# Reshaping a nanobody against an ECF sigma factor

Our target is an ECF-subfamily RNA polymerase sigma-70 factor from Longibaculum muris: MKKDEIDLLYQKYYYSLFLFAFSLTHQKADAEDLVMNTFVKALLSFEDGNLKAWLYTVLKNEFYNMTKKKKYVYTQTEIHFDCFQSSDDVLKECIHEEHKRWLYKNIYQLPKIEREVILLSVQDDLSDVEISQILNISVNYMRVIRYRVKEKLRKLSIEEDYL

Our starting binder is this nanobody: QVQLQESGGGLVQAGGSLRLSCAASGRTDSIKYMGWFRQAPGKEREFVAAVDEDGYYLYYADSVKGRFTISRDNAKNTVFLQMNSLKPEDTAVYYCAGKLMFGVKFSPGNFDYWGKGTQVTVSS

Folding the sequences together gives this model.
């Protein structure tokens, strides 16, 4: 993949990949590293097929491999030095619309499998089979989770408008 | 809601070890971090250690790194604090705590659920 092509794709996919990576790492810096490493692999290795599905698959596999071999250990001093940021601050950097930031804040409160399903489901180019393969779950289970999450978020949106 | 119950506290000689356990019950799947705080008499409650929901990221106060190890058994919703090379200054009530929000700001005000505490006393 040529550098100018990867730059355009980086601009197109960066924030969606980052928001998914952040749901895995709970830390901005590690999420940034995962996304950057994923794009480096695309530059070197991607040839054809659904690029978005490939990017999410590589990102998830890279995170799994990263955490499988060792634990990540930090002190409070290291955390303070490494750009301490709240999830609200991270969302303000990625999302300008207030209503969309509110939605992602609620997504991050969900149990892990629910937030992963919904973060992938908002992607236009991912099929149910591709989402299920990225998450290593059955298609039927993914669909049940997606339905439950969409209902939870719809109810929260109504309550927000009502209040 | 979530209920947290600590166990494993007690009296130990300096240089000794203790293992604290925290069992979580209720709706625990929304907890992003579990951890430990401690409070010595006349002092503010202070952060000791925390672990993320998957057990991959471990966080320590500078004063306990290398001596204390936090771990998590997600199948049993239990978090452990292995405390080695204990010093008299480690004497405190230790509290298990749970955090619902992402972010590595580990102050008492950022944790949502608390255990009742377990006494650890380290004699010289």
């Amino acid at each position: 993949m040529k550098k100018d092509e990867i730059d355009l794709l980086y601009q197109k996919y960066y924030y969606s990949l980052f928001l998914f990576a952040f749901s895995l790492t709970h830390q901005k810096a590690d999420a940034e590293d995962l996304v950057m490493n994923t794009f480096v692999k695309a530059l070197l290795s991607f040839e054809d097929g659904n690029l978005k599905a490939w990017l999410y698959t590589v990102l998830k596999n890279e995170f799994y491999n990263m955490t499988k071999k060792k634990k990540y250990v930090y002190t409070q001093t290291e955390i303070h030095f490494d750009c301490f940021q709240s999830s609200d601050d991270v969302l303000k950097e990625c999302i300008h619309e207030e209503h969309k930031r509110w939605l992602y804040k609620n997504i991050y409160q969900l149990p892990k499998i629910e937030r992963e399903v919904i973060l992938l489901s908002v992607q236009d180019d991912l099929s149910d089979v591709e989402i299920s393969q990225i998450l290593n779950i059955s298609v039927n289970y993914m669909r049940v989770i997606r339905y439950r999450v969409k209902e939870k978020l719809r109810k929260l949106s109504i309550e927000e408008d009502y209040l | 809601q979530v209920q947290l119950q600590e166990s494993g506290g007690g009296l130990v000689q300096a240089g000794g070890s203790l293992r604290l356990s925290c069992a979580a019950s209720g709706r625990t799947d929304s907890i992003k971090y579990m951890g430990w705080f401690r409070q010595a008499p006349g002092k503010e409650r202070e952060f000791v250690a925390a672990v993320d929901e998957d057990g991959y990221y471990l966080y320590y106060a500078d004063s306990v790194k290398g001596r204390f190890t936090i771990s998590r058994d997600n199948a049993k919703n239990t978090v452990f604090l292995q405390m080695n090379s204990l010093k008299p200054e480690d004497t405190a009530v230790y509290y298990c705590a749970g955090k619902l929000m992402f972010g590595v700001k580990f102050s008492p005000g950022n944790f949502d659920y608390w255990g009742k505490g377990t006494q650890v006393t380290v004699s010289s």

We number each chain sequentially, without an antibody scheme. All the structures and binding effects here are computed estimates, and it would take experiments to confirm them.

Let's look at the site. The nanobody's CDR2 and adjoining framework pair, backbone to backbone, with a target strand around Tyr72 and Tyr74. CDR2 side chains also reach the target's Thr25, Gln27, Asp30 and Phe63. CDR1 and CDR3 approach the target stretch from Tyr108 to Arg115, and CDR3 also meets its His26 and Ile79.

## Round 1: K32T and Y56T

We begin with two binder residues. Lys32, in CDR1, hydrogen-bonds to the target's Gln109 backbone, near the like-charged Arg115. Tyr56, in CDR2, rests against target Phe63 and Thr67.

With threonine at both, computed binding goes down. Thr32 only grazes the target, and Thr56 keeps its backbone pairing but loses Phe63. These short side chains probably lack reach, though either could be responsible.

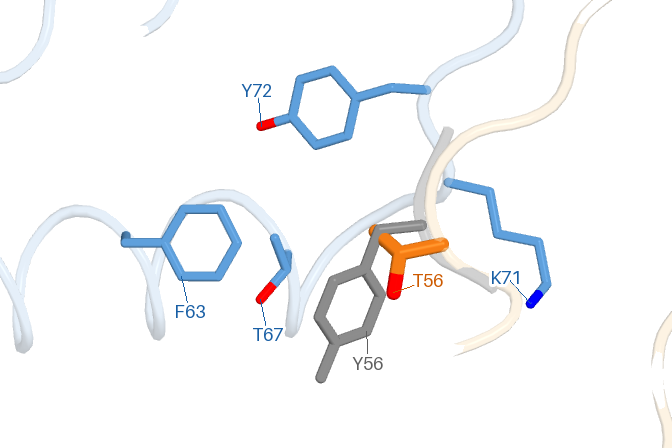
Y56T beside Phe63, Thr67 and Tyr72, with the old side chain gray, the new one orange and target residues blue. Throughout, dashed lines are the polar contacts of just the one model drawn; the text follows the consensus of the predictions, so the two can differ.

## Round 2: Y56F and Y59L

Here Tyr56, next to target Phe63, gives up its hydroxyl. Leucine replaces CDR2's Tyr59, which hydrogen-bonds to target Gln27 and lies against Tyr74 and Ile79.

The pair is predicted to weaken binding greatly. Phe56 keeps its neighbors and adds target Met66, whereas Leu59 retains only Ile79. That points toward the lost ring at 59, without isolating it.

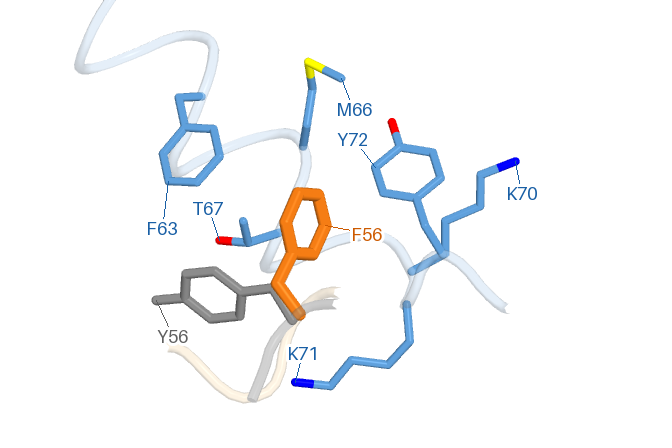
Y56F among target Phe63, Met66, Thr67 and Tyr72.

## Round 3: L58A

The binder's Leu58 sits in the paired CDR2 strand, its side chain covering target Lys71 and Val73.

Trimming it is expected to hurt. Ala58 preserves the backbone hydrogen bonds but loses both side-chain contacts, and the binder's Gly55 lets go of Lys71. Strand pairing apparently benefits from a nonpolar side chain over it.

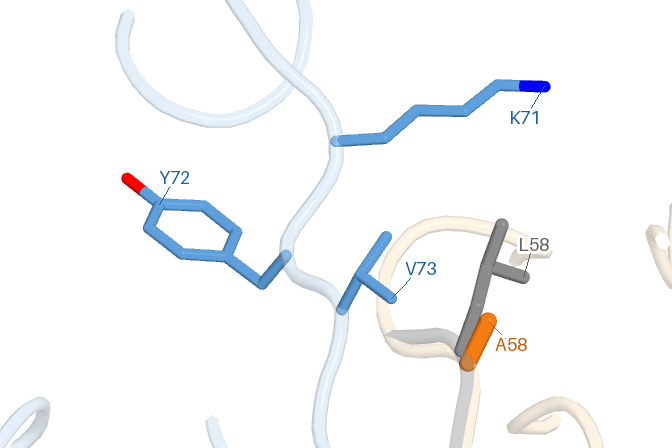
L58A with target Lys71, Tyr72 and Val73.

## Round 4: M101N

Now to CDR3, where Met101 leans on the target's Gln109.

Asparagine brings a predicted loss. It scarcely reaches Gln109, suggesting that methionine's long, flexible chain covers this surface better than a short amide.

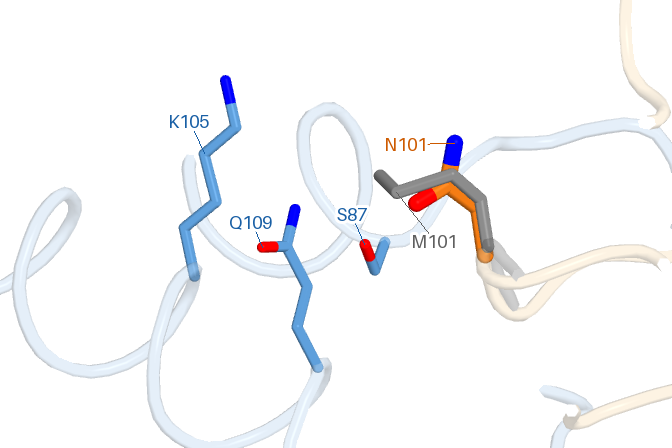
M101N near target Ser87, Lys105 and Gln109.

## Round 5: D29F and Y59Q

Asp29, in CDR1, touches target Pro111. We change it together with the binder's Tyr59, whose partners are Gln27, Tyr74 and Ile79.

Computed binding falls sharply. The variant has no reliable modelled placement, so we can neither read its contacts nor divide the blame.

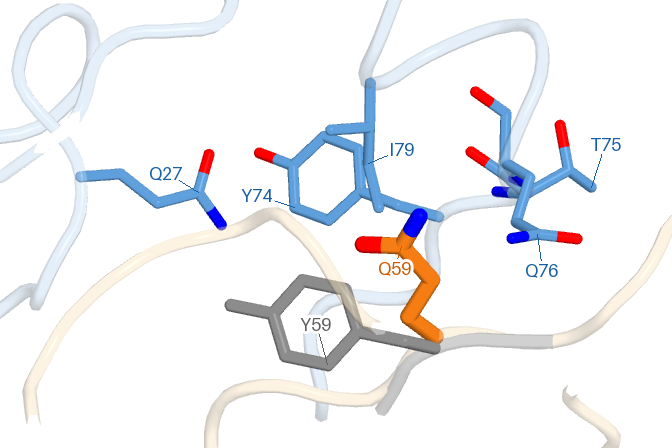
Y59Q laid onto the earlier design's pose, near target Gln27, Tyr74 and Ile79.

## Round 6: Y59W and F102W

Two binder rings become tryptophans: Tyr59, by target Gln27, Tyr74 and Ile79, and CDR3's Phe102, against His26, Tyr108 and Arg115.

Together they are predicted to strengthen binding, making this the best design so far. Trp59 keeps Tyr74 and Ile79 but drops the Gln27 bond. Trp102 stays on His26 and hydrogen-bonds to the Tyr108 backbone. An indole offers both a broad face and a donor, which may suit that spot, but this round cannot separate the substitutions.

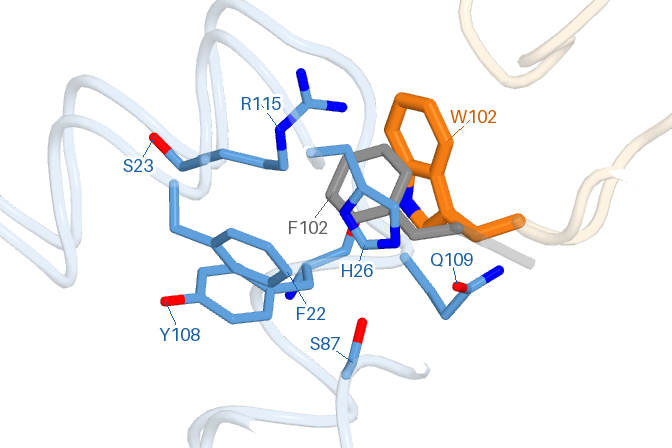
F102W among target His26, Tyr108, Gln109 and Arg115.

## Round 7: K32N and L100S

With both tryptophans in place, we return to Lys32, bonded to the target's Gln109 backbone near Arg115. CDR3's Leu100, which only brushes Gln109, changes too.

The result is a predicted gain, and we carry both forward. Asn32 settles against target Pro111, Ser100 makes little contact, and the binder's Tyr56 picks up Thr25 and a hydrogen bond to Asp30. Relieving repulsion from Arg115 may contribute, although the other neutral residue tried, threonine, belonged to a losing pair.

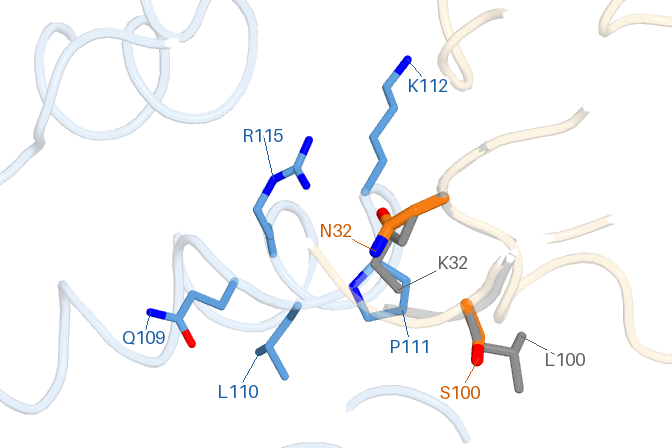
K32N and L100S, with the old binder laid onto the new pose, near target Gln109, Pro111 and Arg115.

## Round 8: N32P and E53Q

The binder's Asn32 now touches target Pro111, while Glu53, in CDR2, lies against Lys112.

Changing both is expected to hurt badly. Pro32 holds no lasting contact, and Gln53 hardly meets Lys112. Proline may distort CDR1, and glutamine removes a negative charge beside a positive patch; either could matter.

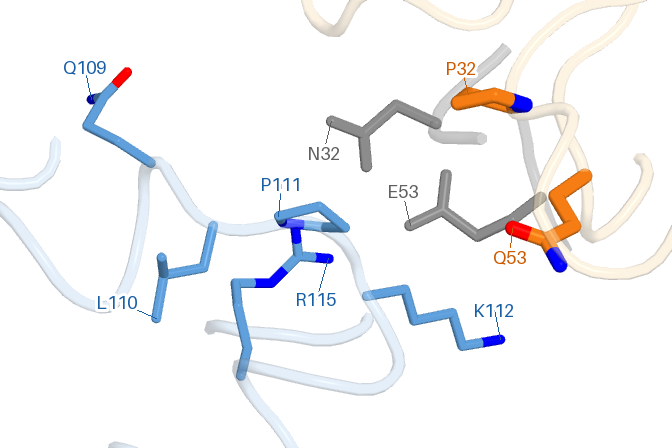
N32P and E53Q beside target Pro111, Lys112 and Arg115.

## Round 9: W59Y

Next we restore the binder's original tyrosine at 59, where tryptophan contacts target Tyr74, Ile79 and Phe84.

Computed binding goes up, and this becomes the best design so far. Tyr59 keeps Tyr74 and Ile79 without Phe84, while the binder's Asn32 gains a hydrogen bond to the Gln109 backbone. Perhaps the smaller ring lets the nanobody seat better. In hindsight, Trp102 looks the likelier source of round 6's predicted gain.

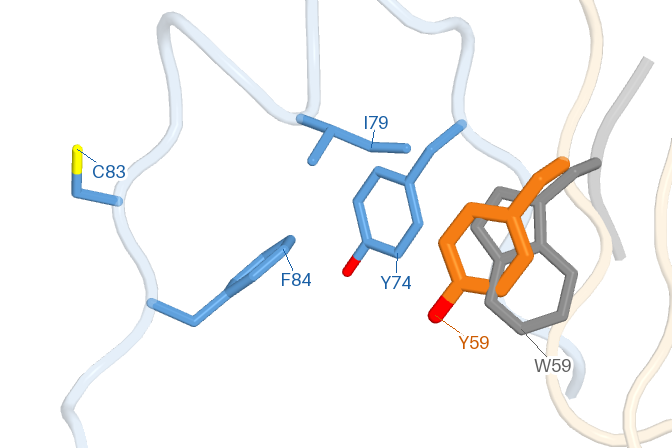
W59Y with target Tyr74, Ile79, Cys83 and Phe84.

## Round 10: W102I

In this design, the binder's Trp102 lies against target His26 and Gln109, hydrogen-bonding to the former and pairing backbones with the latter.

Isoleucine produces a large predicted loss. The pose shifts: Ile102 finds target Phe22, Ser23 and Tyr108 but lacks the His26 hydrogen bond, and the binder's Asp29 loses its bonds to Tyr141 and Arg148. The indole may help position the whole binder, something the new contacts seem unable to replace.

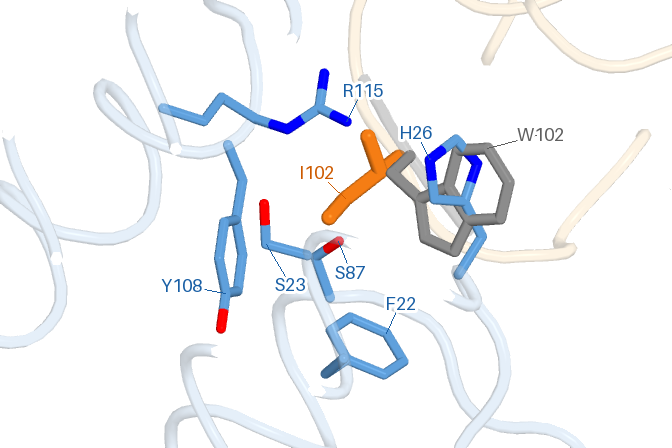
W102I, with the old binder laid onto the new pose, near target Phe22, His26 and Tyr108.

## Round 11: Y56R and Y57K

Consider the neighboring CDR2 tyrosines. Tyr56 nestles among target residues including Phe63, Met66 and Thr67, and hydrogen-bonds to Asp30. Tyr57 contacts His26, Tyr72 and Tyr74, and hydrogen-bonds to Gln27 and the Thr25 backbone.

Making both basic is predicted to weaken binding substantially. Arg56 forms a salt bridge with Asp30 but loses Phe63 and Met66; Lys57 loses His26 and the Gln27 bond. A charge pair seemingly cannot repay the missing aromatic surface.

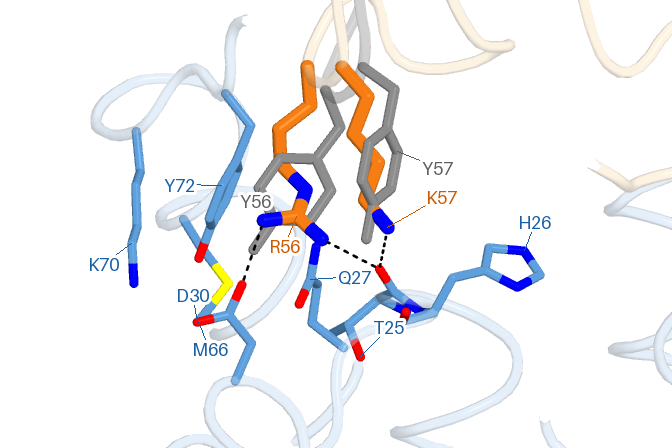
Y56R and Y57K near target Thr25, Gln27, Asp30 and Tyr72.

## Round 12: D29N and I31F

Back in CDR1, Asp29 makes a salt bridge with target Arg148 and a hydrogen bond with Tyr141. Ile31 just skims Pro111.

Computed binding drops steeply. Neither new residue keeps a stable contact, and the binder's Asn32 loses its Gln109 bond. The missing charge, the added bulk or both may dislodge the loop.

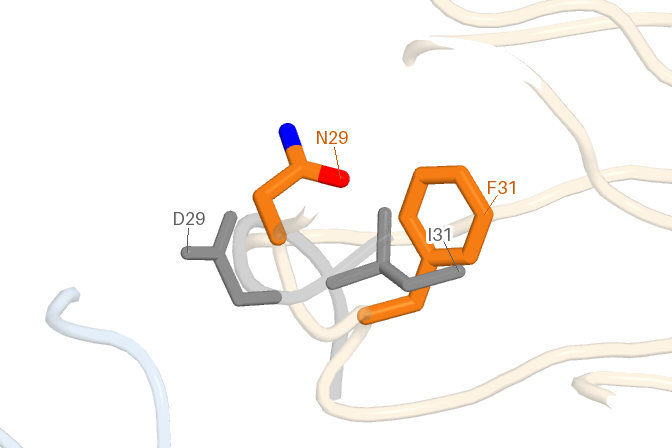
D29N and I31F, with the old binder laid onto the new pose and no target residue near enough to draw.

## Round 13: D29G and Y59A

These substitutions cut back the binder's Asp29, partner of target Tyr141 and Arg148, and Tyr59, which covers Tyr74 and Ile79.

We get a predicted loss. Gly29 merely grazes Pro111 and Ile113, and Ala59 keeps only Ile79. Losing a salt bridge and a ring plausibly explains it, though the contacts don't tell us why other pairs altering these positions fare worse still.

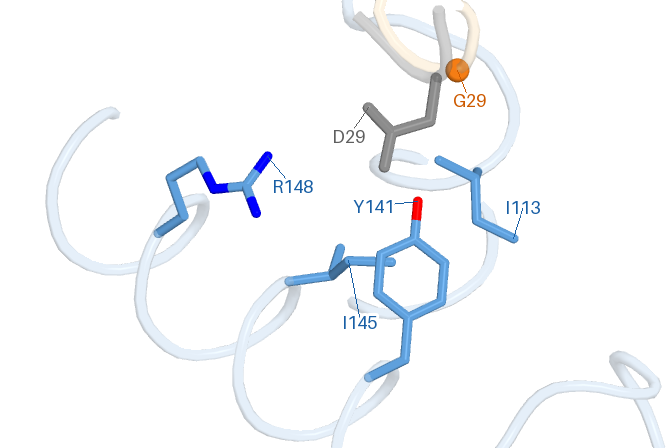
D29G near target Ile113, Tyr141, Ile145 and Arg148.

## Round 14: Y57S

This time the binder's Tyr57 changes alone. It spans target Thr25, His26 and Gln27 on one side and Tyr72 and Tyr74 on the other.

Serine is expected to hurt. It makes neither hydrogen bond and only faintly touches the target's tyrosines. A hydroxyl evidently does little here without a ring to bridge the gap.

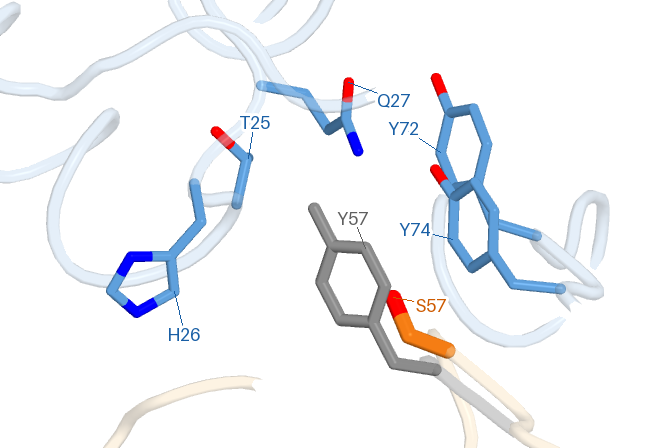
Y57S among target Thr25, His26, Gln27, Tyr72 and Tyr74.

## Round 15: N32D and Y57L

The binder's Asn32 hydrogen-bonds to target Arg115 and the backbones of Gln109 and Leu110. It changes alongside Tyr57, bonded to Thr25 and Gln27.

The predicted loss is large. Asp32 gains a salt bridge to Arg115 but gives up the backbone bonds, probably because a carboxylate cannot donate them. Leu57 retains His26 and Tyr72 without any hydrogen bonding. Both substitutions may contribute.

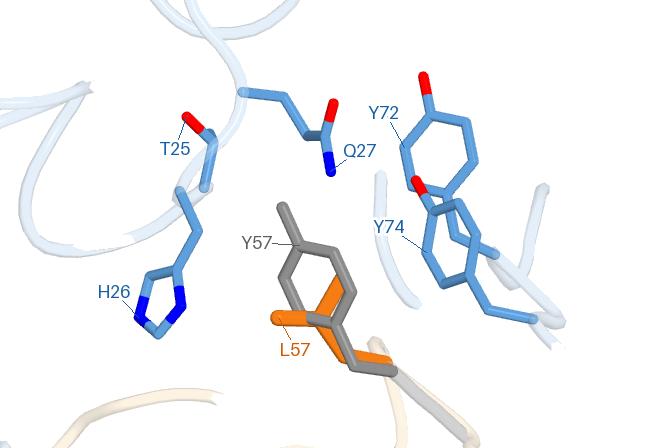
Y57L beside target His26, Gln27, Tyr72 and Tyr74.

## Round 16: N32L

Here the binder's Asn32 is the only change, exchanging the amide that links target Gln109, Leu110 and Arg115 for a similarly sized hydrocarbon.

Computed binding goes down markedly. Leu32 makes only glancing contacts, and the binder's Asp29 loses its Tyr141 bond. Hydrogen bonding, more than size, appears to hold this loop in place.

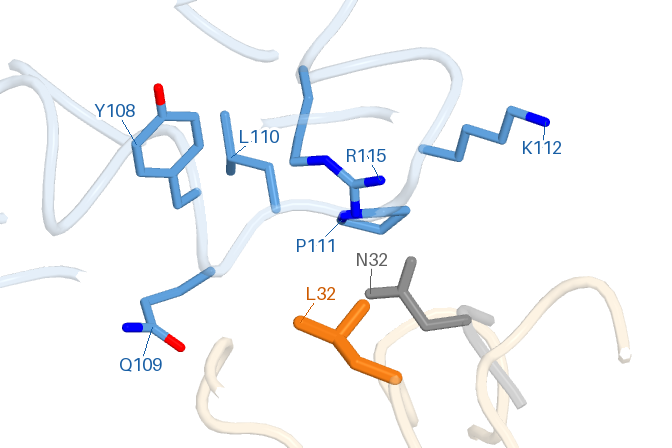
N32L near target Gln109, Leu110, Pro111 and Arg115.

## What this target wants

The best design overall comes from round 9 and carries K32N, L100S and F102W: QVQLQESGGGLVQAGGSLRLSCAASGRTDSINYMGWFRQAPGKEREFVAAVDEDGYYLYYADSVKGRFTISRDNAKNTVFLQMNSLKPEDTAVYYCAGKSMWGVKFSPGNFDYWGKGTQVTVSS

Its modelled interface is confident, and it is predicted to bind far better than the starting nanobody.

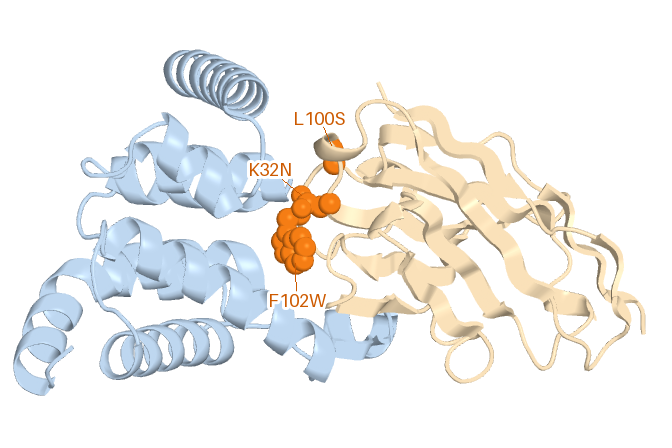
The final complex, with the target pale blue, the binder pale orange and side chains that differ from the start as orange spheres.

So what do the predictions favor? First, a CDR2 that pairs with the target strand and covers the surface around it: tyrosines at 56, 57 and 59, and leucine at 58. The evidence at 56 comes only from paired substitutions.

Second, they favor precise polar partners elsewhere. Binder position 32 wants an amide for the target's Gln109 and Leu110 backbones and Arg115. An acid at 29 appears to suit Tyr141 and Arg148, though it too was never changed alone. In CDR3, tryptophan at 102 offers a ring and a hydrogen bond to target His26, and methionine at 101 reaches Gln109. Ser100's own contribution remains unknown.

The predictions argue against shrinking the CDR2 side chains, enlarging 59 to tryptophan, putting aliphatic residues at 32 or 102, and trading rings or backbone hydrogen bonds for a tempting salt bridge.